Q: The target is a DUF6894 family protein from Rhizobium: MSTTRCGRFFFNIRSEQDLIRDYSGSVLPDIETAISAALVGGLQIRPDAGCLRHPQQFEITSEDGKLVAIVPIDY

The starting nanobody is: QLQLVESGGGLVQAGGSLRLSCTASGSTLGQGWFRQGPGKEREFVAYIPISSGNTYYADSVKGRFTISRDNAKNTLYLQMNSLKSEDTAVYYCAAVYREGIDIRRVWGKGTRVTVSS

This is the structural model for those sequences.
């Protein structure tokens, strides 16, 4: 089996002027799995839940801080 | 560009079953189903990523609906069992694709499911 390296992805949430950072991250097999997690996670964000003002999107970063995907929260 | 064609909707008695199909015209990162009942907002039903992994379901359909895909035919399925009147809705196929770092969605035109008592 070829070595497919898991990566750590950080699921930051952008609301208008605020960014809630994910400092822990999640170890996942690839970016496509991270995108799927963000899509499903966005479906579970309640309209008036928590401190977020108008949550708009996940901004997924890799361990080196690179922005690798922007996933809208209105799937 | 990316086009989705749904089929399989119709009239069915409560307790019955239907299978919806959706054929995509190109590559996706994953596909899913949403539905919109009369007077309601569109809601998530199920999602399956194209890369092997977990399937995802709304709580209201868990145990009754099964999402699957035939990669050779590029076709998404939703097997709906034990149908209830509250499952009456227009069911939309959705696909997710990548443009650079942006993740975008496309919707099909929908297929109507009516569950009669």

A: All structures and outcomes here are computed predictions, not measurements of binding.

Q: Numbering each chain sequentially, what does the binder mutation D102R do?

A: It is predicted to stabilize the complex, and this mutant becomes the reference, the best design so far. Asp102, in the binder's CDR3 loop, only grazes target Ile70, whereas arginine rests against it. The longer side chain may supply useful nonpolar surface, or losing the aspartate may be what matters.

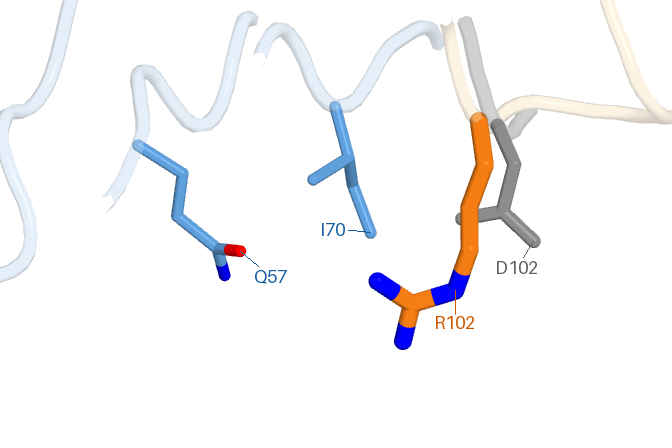
D102R beside target Gln57 and Ile70, with the old side chain gray, the new one orange and target residues blue. These views use one predicted model apiece and draw its polar contacts as dashes; some don't hold up in repeat predictions, and the text doesn't count them.

Q: What about R98H, in the same loop?

A: Predicted stability is about the same, so the reference stays. Binder Arg98 lightly touches target Ile31, Ile35 and Val68, and histidine just reaches Ile35. In this reference, there seems to be little contact to lose.

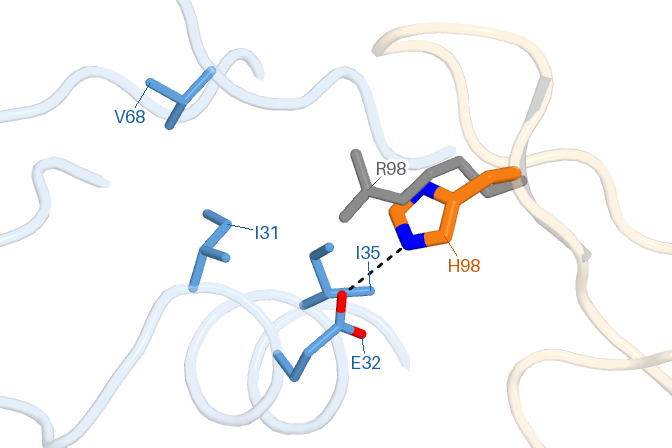
R98H with target Ile31, Glu32, Ile35 and Val68.

Q: And L29F, in CDR1?

A: It makes little predicted difference and is not kept. Binder Leu29 skims target Glu32, while phenylalanine lies against both Glu32 and Ile35 on the helix. Elsewhere, binder Arg105 gains contact with target Tyr75 but loses its salt bridge to Asp74, so gains and losses may cancel.

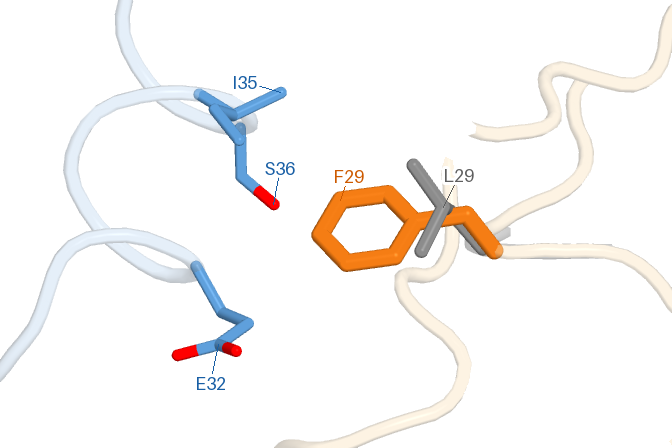
L29F with target Glu32, Ile35 and Ser36.

Q: How does P49I fare, at the start of CDR2?

A: This mutation is predicted to stabilize the complex and joins the reference. Binder Pro49 hardly reaches target Ser36, but isoleucine settles against Ser36, Leu39 and Val40. Binder Tyr47 shifts from target Ser36 and Leu39 to Leu43. A branched hydrocarbon probably suits this largely nonpolar face of the helix.

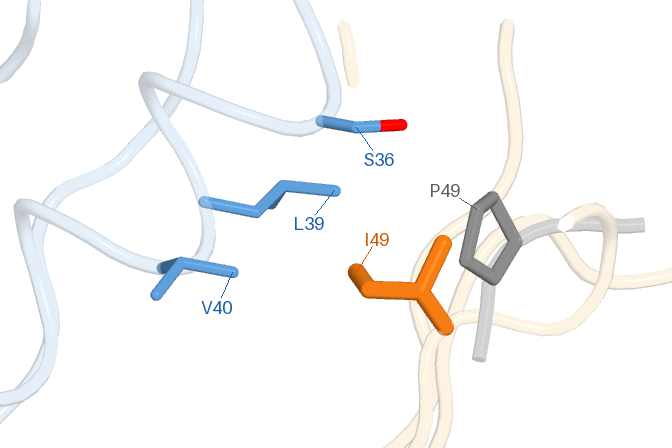
P49I with target Ser36, Leu39 and Val40.

Q: What happens with R98D?

A: It is predicted to destabilize the complex severely, so arginine stays. In the current reference, binder Arg98 forms a salt bridge with target Glu32 and leans on Ile35. Aspartate holds no steady contact, and binder Ile49 also loses target Leu39. The charge reversal plausibly replaces attraction to Glu32 with repulsion.

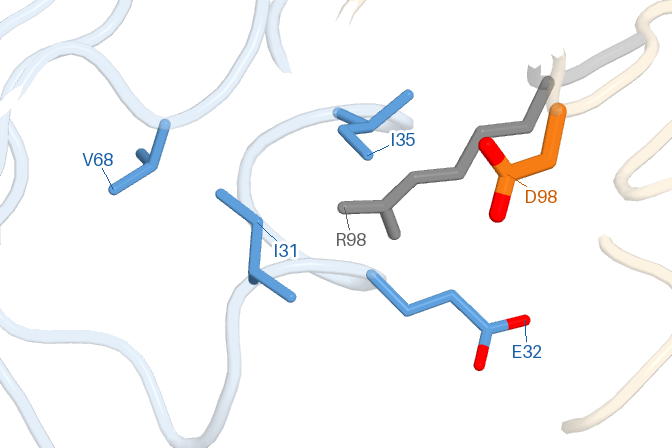
R98D with target Ile31, Glu32, Ile35 and Val68.

Q: And I49S?

A: Strong destabilization is predicted, and the reference keeps Ile49. Isoleucine covers target Ser36, Leu39 and Val40, whereas serine only brushes Ser36. Binder Tyr47 loses target Leu43, although binder Arg98 gains a hydrogen bond to the target's Val68 backbone. Like proline, serine seems to offer too little nonpolar reach for this patch.

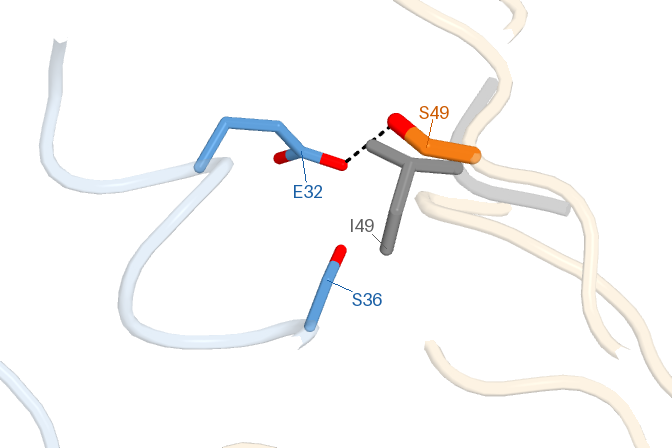
I49S with target Glu32 and Ser36, the old binder laid onto the new pose.

Q: What does R98Y do?

A: It is predicted to destabilize the complex and is dropped. Tyrosine preserves the contact with target Ile35 but cannot make the salt bridge to Glu32. Binder Arg102 gains a hydrogen bond to target Gln57, while binder Ile49 loses target Leu39. Packing alone apparently cannot replace arginine's charge once that bridge has formed.

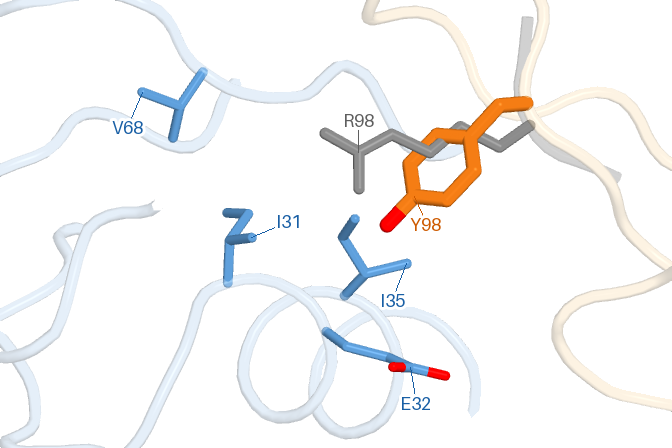
R98Y with target Ile31, Glu32, Ile35 and Val68.

Q: What about L29V together with Y47I?

A: The pair is predicted to destabilize the complex, so neither is carried forward. Binder Val29 grazes target Ile35, as leucine does, and also Leu39. In the binder's framework, Ile47 keeps tyrosine's contact with target Leu43. Binder Arg105 picks up target Tyr75, and binder Ile49 loses target Leu39. These small shifts give no clear explanation, and neither mutation can be blamed alone.

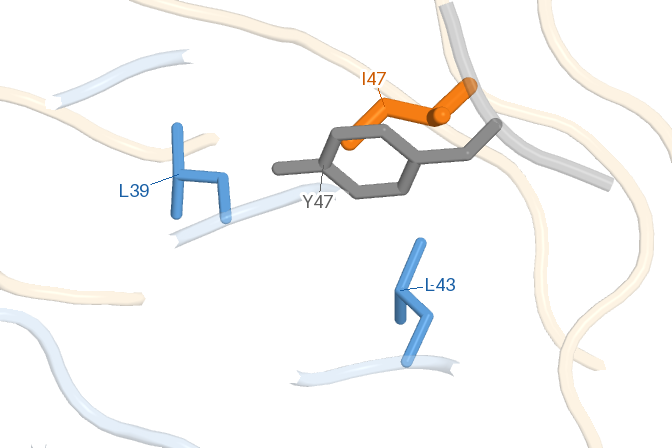
Y47I with target Leu39 and Leu43.

Q: How about I103W, in CDR3?

A: A large destabilization is predicted, and the reference is unchanged. Binder Ile103 nestles among target Ile35, Ile70, Val71 and Pro72, between helix and strand, and its backbone hydrogen-bonds to that of Ile70. The tryptophan mutant cannot be placed reliably, so its contacts are unknown. The ring may simply be too bulky for this site.

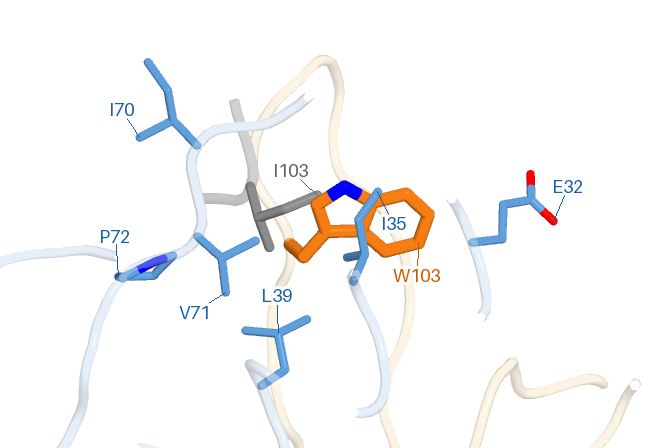
I103W with target Glu32, Ile35, Leu39, Ile70, Val71 and Pro72.

Q: And I50T combined with V96D?

A: Together they are predicted to stabilize the complex, and both enter the reference. Binder position 50, in CDR2, has no steady target contact before or after. At the base of CDR3, Asp96 sits against target Leu39 just as valine does. Binder Tyr47 takes over from Ile49 on Leu39, and binder Arg105 loses its salt bridge to target Asp74. The contacts do not explain the gain, and this mutant alone cannot assign the credit.

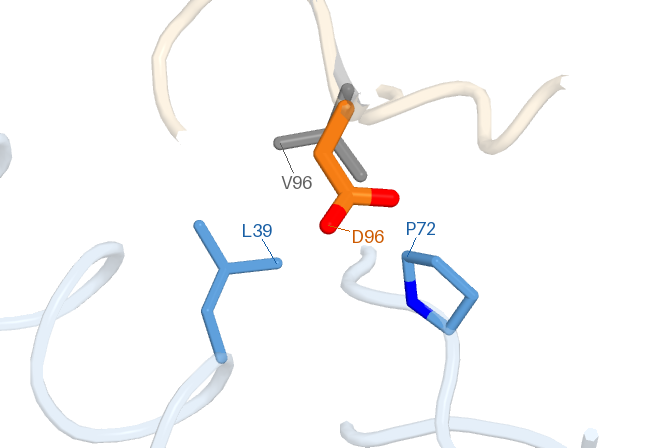
V96D with target Leu39 and Pro72.

Q: What does R102W change?

A: Predicted stability barely moves, so the binder keeps Arg102. Both side chains lie against target Ile70, and the large aromatic ring brings no evident advantage.

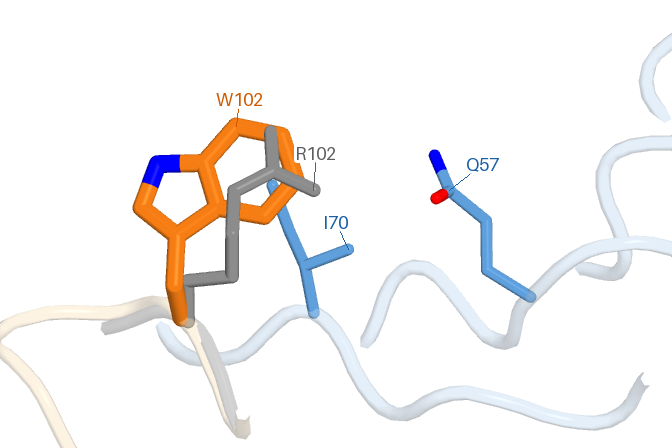
R102W with target Gln57 and Ile70.

Q: What if D96V restores the valine while the binder keeps Thr50?

A: That is predicted to destabilize the complex, so Asp96 stays. Either residue contacts target Leu39, but with valine, binder Phe44 loses target Tyr75 and binder Tyr47 loses Leu39. This isolates a benefit of aspartate, at least alongside Thr50. A carboxylate is an unlikely partner for leucine, so it may act indirectly, through the positioning of other binder residues.

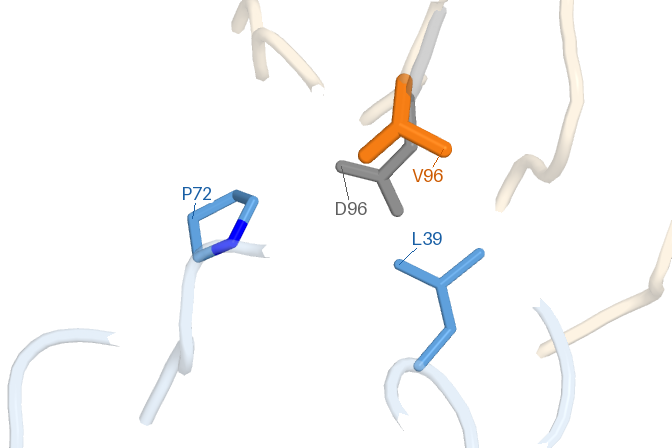
D96V with target Leu39 and Pro72.

Q: And R102L?

A: It is predicted to be roughly neutral and is not adopted. Leucine meets target Ile70 as arginine does, suggesting that this binder position needs no positive charge.

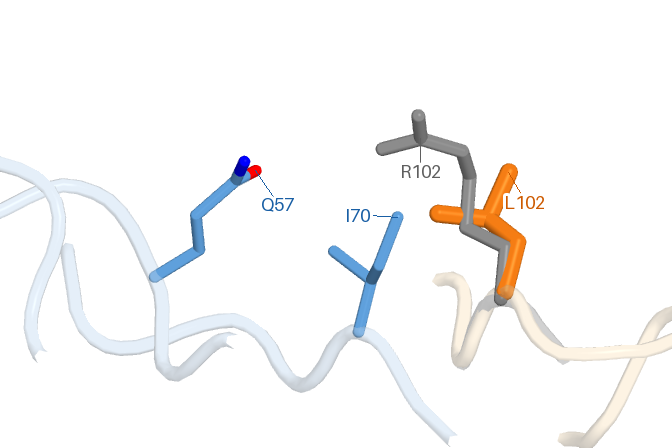
R102L with target Gln57 and Ile70.

Q: How does Y56V fare, just past the CDR2 loop?

A: The complex is predicted to be about as stable, and the reference stands. Binder Tyr56 rests on target Val40; valine keeps that contact and adds Gln44, while binder Ile49 regains target Leu39. A smaller nonpolar side chain seems sufficient, though the extra contacts bring no clear gain.

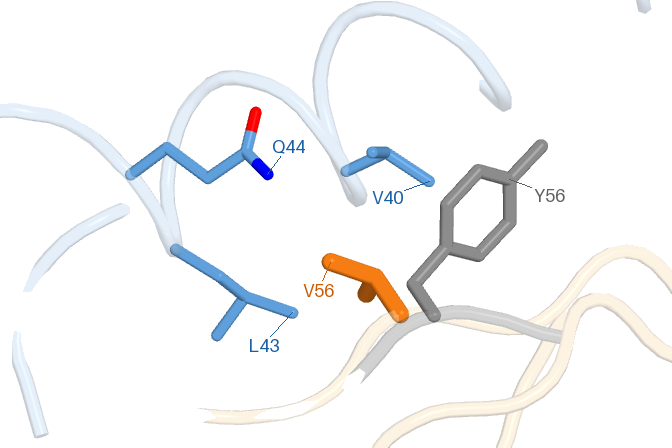
Y56V with target Val40, Leu43 and Gln44.

Q: What about R102I?

A: The prediction is essentially unchanged, and Arg102 remains. Isoleucine touches target Ile70 more lightly than arginine does, binder Ile101 loses its packing there, and binder Tyr47 loses target Leu39. With arginine, tryptophan, leucine and isoleucine all comparable, the earlier gain at position 102 may come mostly from removing aspartate.

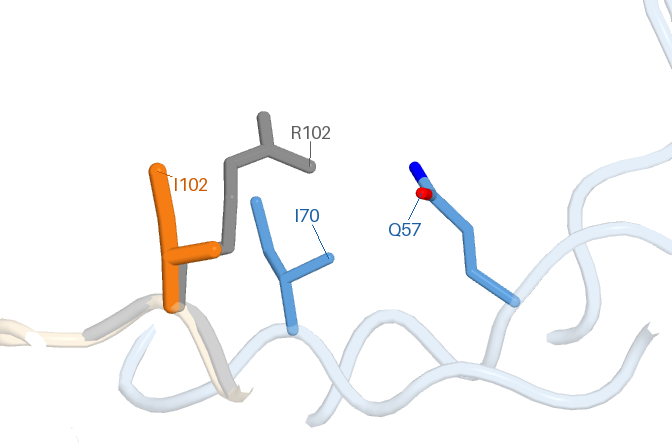
R102I with target Gln57 and Ile70.

Q: And R105V, near the end of CDR3?

A: It is predicted to destabilize the complex greatly and is discarded. Binder Arg105 lies against target Pro72, while the valine mutant has no dependable modelled placement. This reference already lacks the salt bridge to target Asp74, so losing it is not the explanation. Arginine's reach or charge may matter, but the contacts cannot settle that.

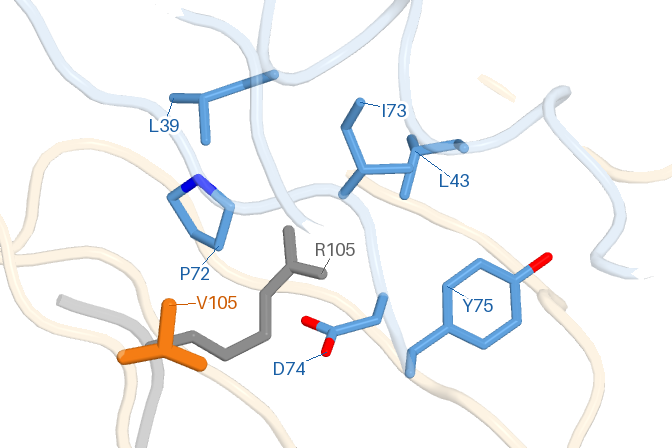
R105V laid onto the earlier design's pose, with target Leu39, Leu43, Pro72, Ile73, Asp74 and Tyr75.

Q: Which design comes out best overall?

A: The mutant carrying P49I, I50T, V96D and D102R. Its interface is confidently modelled, and its complex is predicted to be far more stable than the starting one. Its sequence is: QLQLVESGGGLVQAGGSLRLSCTASGSTLGQGWFRQGPGKEREFVAYIITSSGNTYYADSVKGRFTISRDNAKNTLYLQMNSLKSEDTAVYYCAADYREGIRIRRVWGKGTRVTVSS

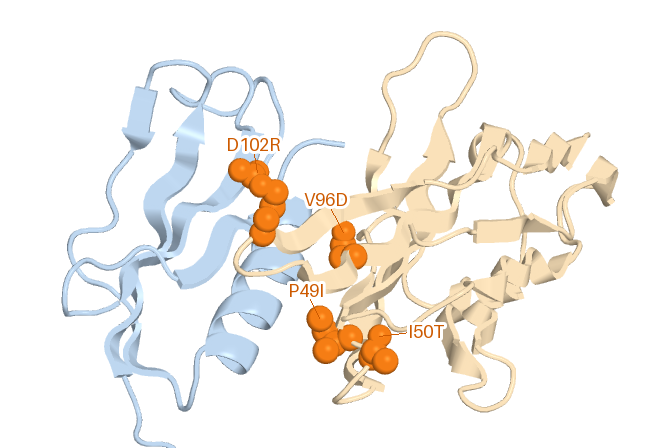
The whole final complex, with the target pale blue, the binder pale orange and side chains that differ from the start as orange spheres.

Q: What does this target want from a binder?

A: The predictions favor nonpolar cover for the target helix: binder Ile49 on Ser36 and Val40, binder Tyr47 on Leu39 and Leu43, and tyrosine or valine at binder position 56 on Val40. Binder Phe34 and Phe44 cover target Leu43 and Tyr75. Along the target strand, binder Ile101 and Ile103 add hydrophobic packing and backbone hydrogen bonds to Ile70.

They also favor arginine at binder position 98, facing target Glu32, arginine at 105, against target Pro72, and aspartate over valine at 96, for unclear reasons. Binder position 102 accepts arginine or a sizeable hydrophobic residue. In the binder, the predictions argue against aspartate at 98 or 102, tyrosine at 98, proline or serine at 49, tryptophan at 103, valine at 105, and L29V combined with Y47I.